# Designing a nanobody against a sigma-70 region 4 protein

The target is an RNA polymerase sigma-70 region 4 domain-containing protein from Poribacteria bacterium.

Target sequence: MTDSTTTRLAEADETMAHVKQAVAELSPKQKQVFILRYYQDLALREIGEVMGLQIGTIKSHLFNALRNLRQLLADYVQI

Starting nanobody, numbered sequentially along the chain: QVQLQESGGGTVQPGGSLKLSCSAAPEIVGEILVMGWFRQAPGQEREFVAGILWSGGSTYYADSVKGRFTISRDNAMNAVYLQMNSVKAEDTAVYYCAAAILLLRARRASAYYYWGQGTQVTVSS

The predicted pose of the binder on its target:
């Protein structure tokens, strides 16, 4: 029990640092959509209102952000 | 076209059992890293119920359902299931299937890109 719990806590802190680094490599719009979704927990509609973009455009930026981040974070896992 | 489709919702008595299913459309299966179940009762925020890693099949649960609910997957059917046992009144909610394409903060709803339309589960005597 101890190894799994300790590993998750350490990975959470380290993953956040790697996430911030990877997010810095996204395009400006991809970065803003990802931050609003993942860190501010805004619904896609709300993100569209904040950014003045339609839902379809927000979904496209988010999908591309997530795929780029998947490649940049390939060695990290956070549940 | 629907990318995630839930089924199996309905009415069940307290202490009873119900099995939910979720199928993923073939065009999204290659992108999925995590499948999960969330639920939302009226007036409440959507909450995590259970998740399964697509690779390796590791499972994890919200504390409120541990020991009562089991998530599983069928490799051949591109499907996940939620076996709900010993159900309680507080399990009444709309249950949503969701899929994540980035393995990050997978207990949060914001981590999931694809969502089903939801299936109602009602626990009533």
């Amino acid at each position: 029990m101890t190894d799994s719990t300790t590993t998750r806590l350490a990975e959470a802190d380290e993953t956040m640092a790697h996430v911030k680094q990877a997010v810095a490599e996204l395009s400006p719009k991809q970065k803003q959509v990802f931050i609003l979704r993942y860190y501010q927990d805004l619904a896609l509609r709300e993100i569209g209102e904040v950014m003045g973009l339609q839902i379809g455009t927000i979904k496209s930026h988010l999908f591309n952000a997530l795929r780029n981040l998947r490649q940049l974070l390939a060695d990290y896992v956070q549940i | 076209q629907v990318q995630l489709q839930e089924s199996g919702g309905g009415t069940v008595q307290p202490g009873g059992s119900l099995k939910l299913s979720c199928s993923a459309a073939p065009e999204i299966v290659g992108e999925i890293l995590v499948m999960g179940w969330f639920r939302q009762a009226p007036g409440q925020e959507r909450e995590f119920v259970a998740g399964i890693l697509w690779s390796g099949g590791s499972t994890y649960y919200a504390d409120s359902v541990k020991g009562r609910f089991t998530i599983s997957r069928d490799n051949a059917m591109n499907a996940v299931y939620l076996q709900m046992n010993s159900v309680k009144a507080e399990d009444t909610a709309v249950y949503y299937c969701a899929a994540a394409i980035l393995l990050l903060r997978a207990r949060r709803a914001s981590a999931y890109y694809y969502w089903g339309q939801g299936t109602q589960v009602t626990v009533s005597s």

All structures and binding effects described here are computed, and none has been measured.

## The hydrophobic stretch of CDR3 and its neighbours

Trial 1. Binder Y60 in CDR2 rests on target I79. In CDR3, L102 lies against target L66, L69 and R70, and L104 against V19, Y38 and Q78. What happens with Y60F, L102I and L104Y?

Result: Predicted affinity falls, so the starting design remains the reference, the best so far. The variant has no reliable pose, and the three mutations cannot be judged separately.

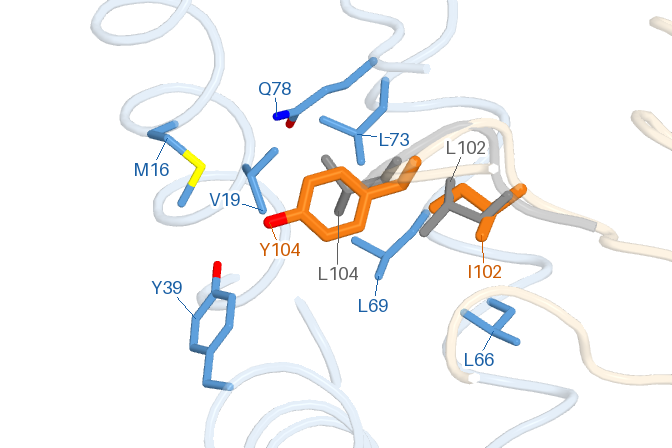
L102I and L104Y near target V19, Y39, L66 and L69, with old side chains gray, new ones orange and target residues blue. Only one of the repeated predictions is pictured each time, with dashes for its possible hydrogen bonds; the description keeps to bonds found in a majority of the models.

Trial 2. Binder L33 in CDR1 touches target R70, L102 meets L66, L69 and R70, and S110 leans on R37 and hydrogen-bonds to D41. How do L33M, L102V and S110A fare?

Result: The predicted effect is negative, and the pose is uncertain. Valine has less reach than leucine and alanine lacks serine's hydroxyl, so either could contribute.

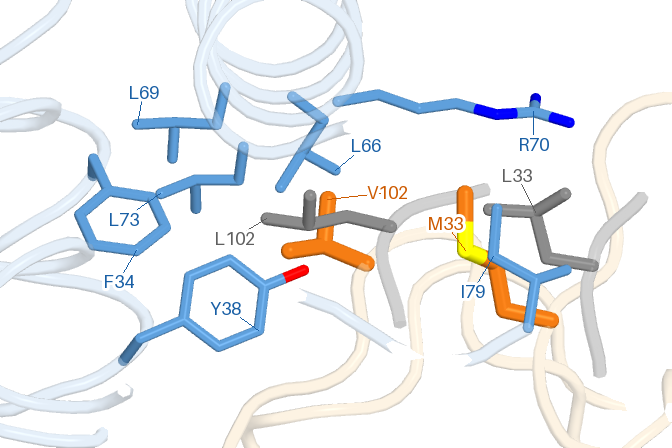
L102V and L33M, with target L66, L69, R70 and I79.

Trial 3. Binder Y60 and A106 both touch target I79, while L104 meets V19, Y38 and Q78. What do Y60F, L104Y and A106V do together?

Result: Predicted affinity rises, and this becomes the reference. Y104 packs against target V19, F34, Y38 and Y39 and hydrogen-bonds to Y39. F60 has no lasting contact, and V106 only grazes A10. A tyrosine filling an aromatic pocket is the likeliest explanation, though it is not tested alone.

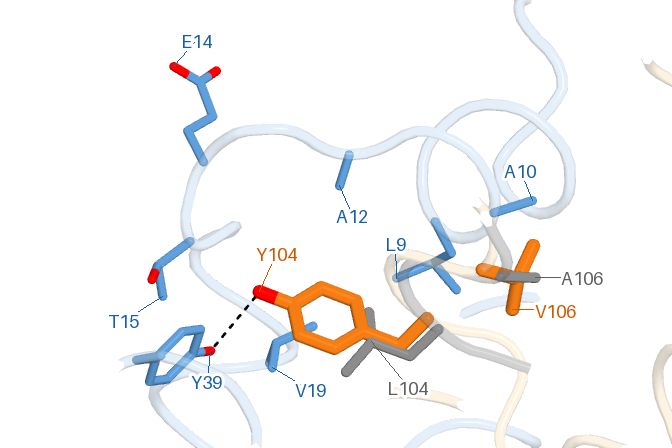
L104Y and A106V, with target A10, V19 and Y39.

Trial 4. Binder L102 sits against target L66, L69 and R70. What follows from L102I alone, which just moves a methyl group?

Result: Predicted affinity falls sharply, and no dependable pose emerges. Isoleucine branches next to the backbone, which may spoil the fit against these helical residues. Valine branches there too, so this could also explain trials 1 and 2.

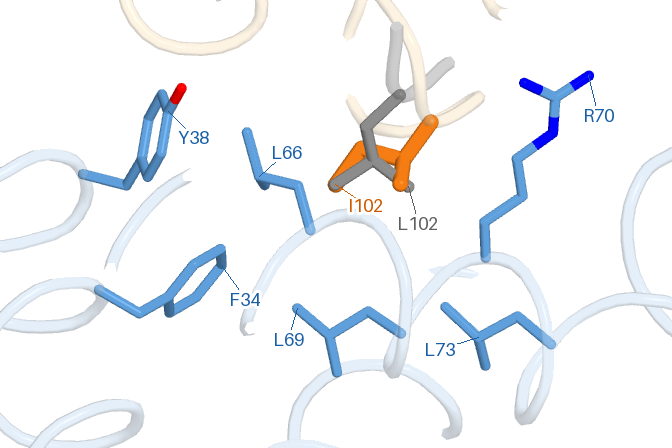
L102I, with target F34, L66, L69 and R70.

Trial 5. Binder L103 now has no stable contact, and S110 meets target R37 and D41. A111 packs against target Y38 and hydrogen-bonds to it through its backbone. What about L103I, S110A and A111D?

Result: The set is predicted to be strongly deleterious, with an unresolved pose. Pressing a charged aspartate against a ring may be costly, as may losing the hydrogen bond to D41.

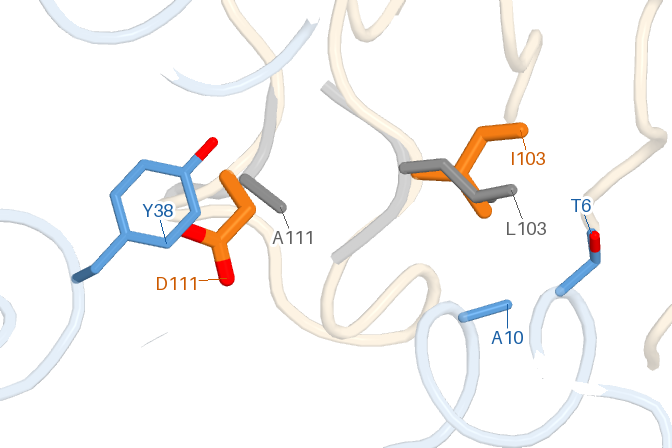
L103I and A111D laid onto the earlier design's pose, with target T6, A10 and Y38.

## CDR1, CDR2 and the CDR3 residues beside them

Trial 6. Binder G30 in CDR1 makes no steady contact with the target. Does G30Q matter?

Result: The mutation is predicted to be beneficial and joins the reference. Q30 merely brushes target R70, so contacts do not explain the gain. Replacing a flexible glycine may steady the loop.

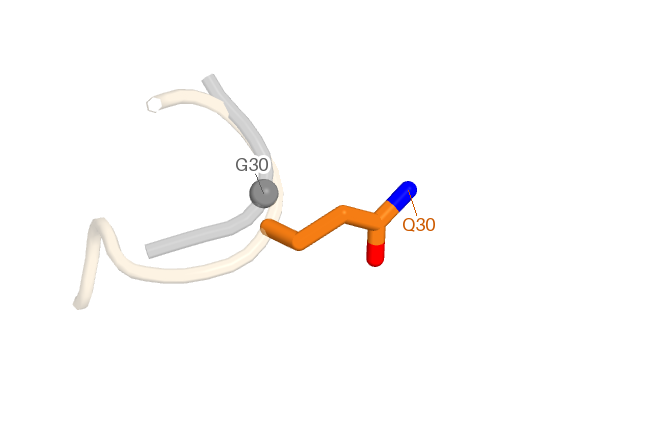
G30Q, with no target residue close enough to draw.

Trial 7. Binder F60 is free of the target, L103 now touches target T6, and Y104 occupies the pocket of V19, F34, Y38 and Y39. Where do F60Y, L103P and Y104L lead?

Result: Predicted affinity drops steeply. L104 keeps only target V19, P103 touches V77, and Y60 stays unengaged. Binder S55 gains target I79, but Y113 loses its hydrogen bond to the K59 backbone. Vacating the aromatic pocket is probably the main cost.

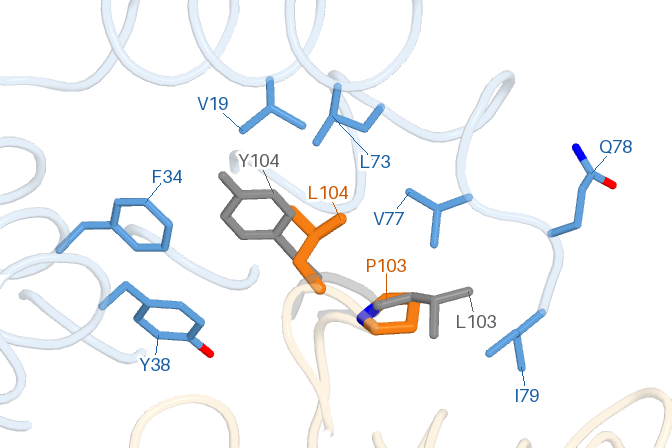
Y104L and L103P, with target V19, F34, Y38 and V77.

Trial 8. Binder S58 and T59 in CDR2 have no regular target contacts, while A111 holds target Y38. What comes of S58P, T59S and A111G?

Result: The predicted effect is strongly negative, and the binder cannot be placed with confidence. Glycine removes the methyl group available to pack on Y38, and proline may distort CDR2.

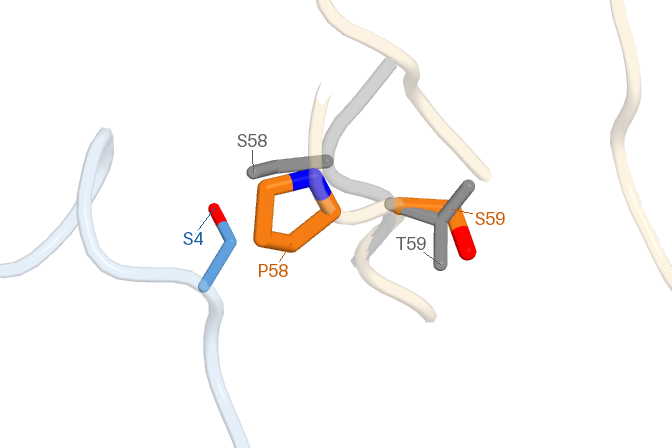
S58P and T59S laid onto the earlier design's pose, with target S4.

## The contacts with the target's N-terminal segment and the K59–R70 helix

Trial 9. Binder L33 touches target R70, and L103 touches T6. Binder Y113 lies on target L62, F63 and L66 and hydrogen-bonds to the K59 backbone. How does the design respond to L33A, L103P and Y113F?

Result: Predicted affinity rises greatly, making this the reference. P103 packs against target T6 and V77 and forms a backbone hydrogen bond with A10. F113 trades the hydrogen bond for packing on K59, and A33 skims I79. Binder F60 gains target T7 and A10, and S55 gains Q78.

Proline may shape CDR3 to receive the target's N-terminal segment. It also appears in trial 7, however, so any benefit seems to depend on its surroundings.

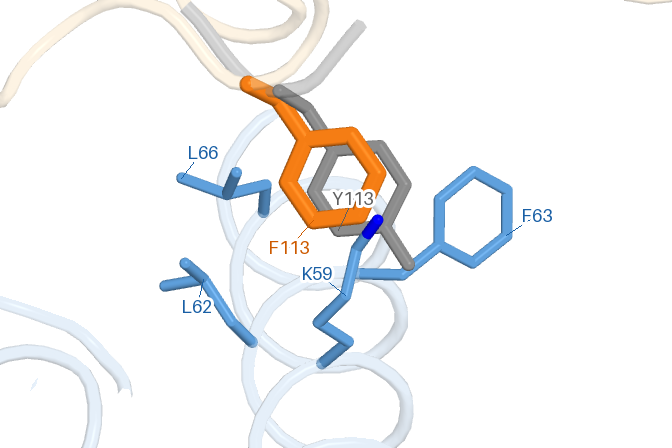
Y113F, with target K59, L62, F63 and L66.

Trial 10. Binder S55 meets target Q78 and I79, and P103 meets T6, A10 and V77. The pocket around Y104 now includes target L9 and A12. What is the effect of S55H, P103Y and Y104W?

Result: A large fall in affinity is predicted, without a trustworthy pose. Every mutation enlarges a side chain already touching the target, so crowding is plausible.

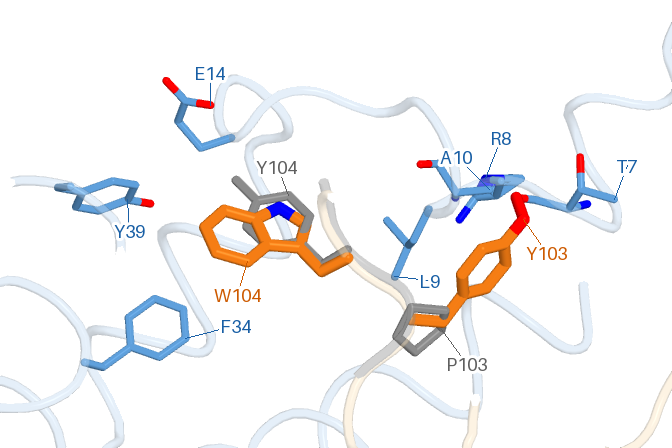
Y104W and P103Y, with target L9, A10, F34 and Y39.

Trial 11. Binder Q30 lightly touches target R70, P103 holds T6, A10 and V77, and F113 lies along K59, L62, F63 and L66. What if Q30G, P103L and F113Y restore the starting residues?

Result: The reversal is predicted to be highly deleterious. G30 still grazes target R70, and Y113 regains its bond to K59. L103 only packs on A10, while binder F60 loses target T7 and A10, and S55 its packing on Q78. This fits proline organizing the surrounding contacts, without isolating it.

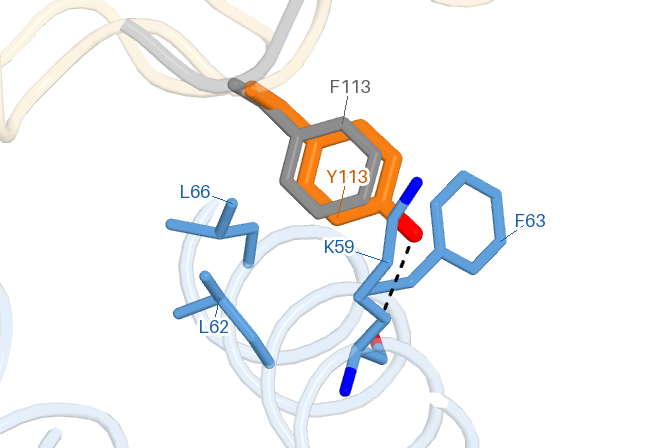
F113Y, with target K59, L62, F63 and L66.

Trial 12. Binder L53 touches target T6, Y104 fills the aromatic pocket, and V106 packs on A10 and pairs with its backbone. How do L53R, Y104L and V106S compare?

Result: Predicted affinity is far lower. L104 scarcely reaches target T15, S106 disengages, and binder F60 loses target T7, A10 and E11. Binder R53 and R108 form hydrogen bonds to the backbones of target Q78 and Y38, respectively, but these apparently cannot replace the lost packing.

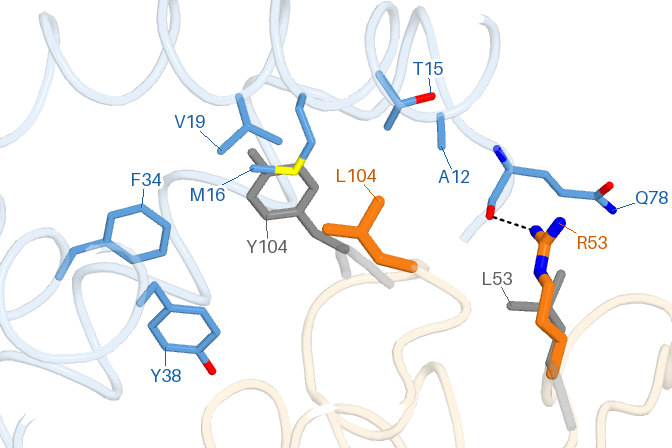
Y104L and L53R, with target T15, V19, Y38 and Q78.

Trial 13. Binder E31 forms salt bridges with target R67 and R70, Y104 sits among the aromatics, and A111 lies against Y38. What do E31M, Y104V and A111L bring?

Result: The predicted effect is severely negative, and the pose is doubtful. Methionine cannot form salt bridges, valine probably underfills the pocket, and leucine may crowd Y38.

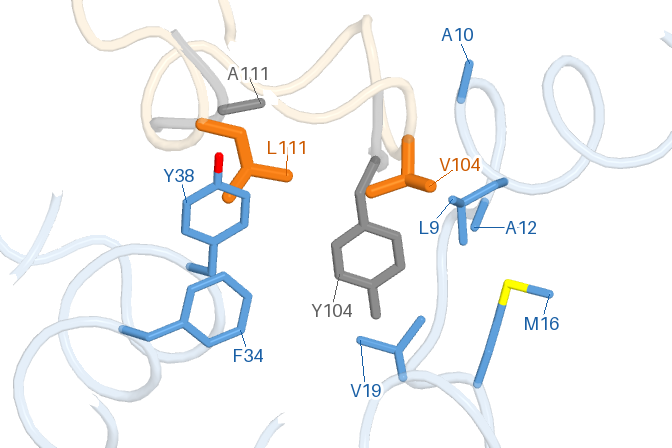
Y104V and A111L laid onto the earlier design's pose, with target V19, F34 and Y38.

Trial 14. Binder F60 covers target T7, A10 and E11, Y104 hydrogen-bonds to Y39 in its pocket, and F113 lies along the K59 helix. What happens with F60Y, Y104L and F113Y?

Result: Predicted affinity declines. Y60 leaves the target, L104 retains only V19, and Y113 loses K59. Binder S55 gains a backbone hydrogen bond to target Q78, but L53 loses T6, L102 loses F34, and P103 loses its bond to A10. The ring at 104 may therefore support neighbouring contacts too.

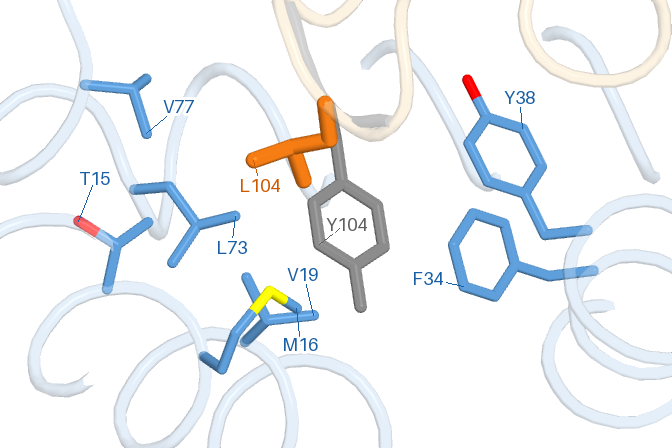
Y104L, with target V19, F34 and Y38.

## The polar edge around target D41

Trial 15. Binder I32 has no consistent contact, V106 pairs with target A10, and R108 forms a salt bridge with D41. What changes with I32R, V106I and R108H?

Result: The set is predicted to be about neutral, and the reference stays. R32 remains unengaged, I106 keeps target A10, and H108 hydrogen-bonds to D13 instead of pairing with D41. Binder Y104 gains a hydrogen bond to the target E14 backbone. Meanwhile F60 loses A10, I101 its bond to R70, and L102 loses F34. Gains and losses may cancel.

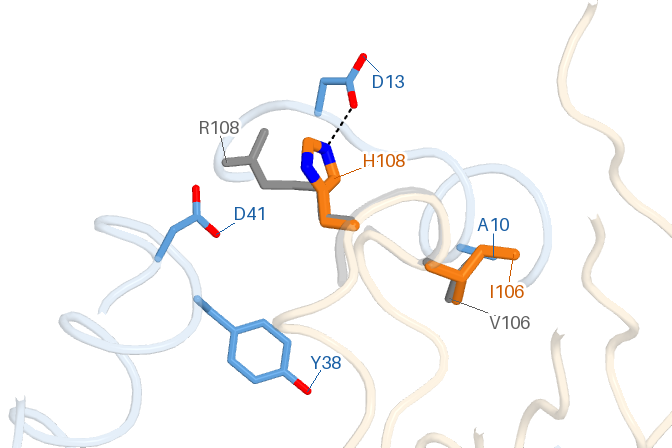
V106I and R108H, with target A10, D13 and D41.

Trial 16. Binder S110 leans on target R37 and hydrogen-bonds to D41. What does S110N do?

Result: Predicted affinity is essentially unchanged, and the mutation is not kept. N110 preserves both contacts and adds hydrogen bonds to the backbones of target R37 and Y38. Binder R108 loses its salt bridge to D41 and L102 loses F34, which may offset them.

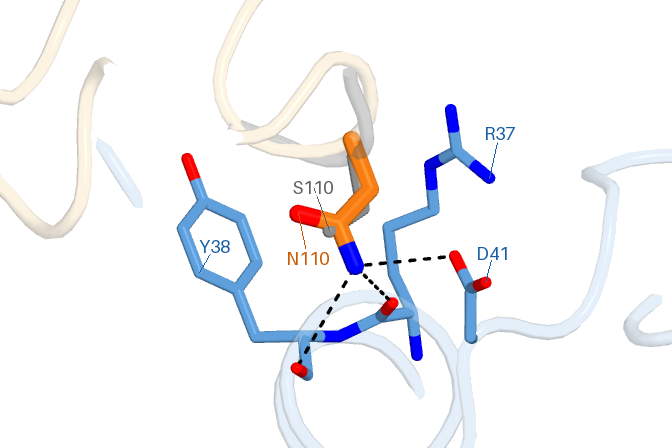
S110N, with target R37, Y38 and D41.

## The interface as a whole

The best design comes from trial 9 and carries G30Q, L33A, Y60F, L103P, L104Y, A106V and Y113F. Its interface is modelled with confidence, and its predicted affinity is far above the start's.

Its sequence: QVQLQESGGGTVQPGGSLKLSCSAAPEIVQEIAVMGWFRQAPGQEREFVAGILWSGGSTFYADSVKGRFTISRDNAMNAVYLQMNSVKAEDTAVYYCAAAILPYRVRRASAYFYWGQGTQVTVSS

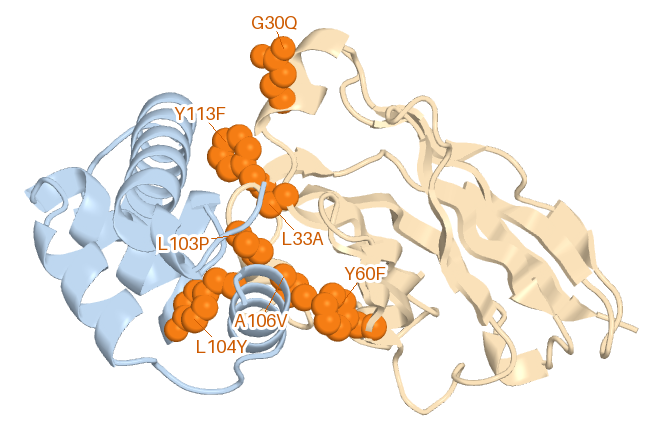
The final complex, with the target pale blue, the binder pale orange and side chains that differ from the start as orange spheres.

The predictions favor a hydrophobic CDR3 core. Binder I101 and F113 cover target F63 and L66, leucine at 102 fits against L66 and L69, and tyrosine at 104 fills the pocket of V19, F34, Y38 and Y39. Proline at 103, the R105 backbone, valine or isoleucine at 106 and phenylalanine at 60 hold the target's N-terminal segment.

Around that core, the favored design has an acid at binder 31 facing target R67 and R70, glutamine at 30, alanine at 111 against target Y38, and serine or asparagine at 110 for D41. The R108 salt bridge appears dispensable.

The clearest thing to avoid is isoleucine at 102. The predictions also disfavor valine there, removing or enlarging the ring at 104, and replacing A111, although those mutations are seen only in combinations.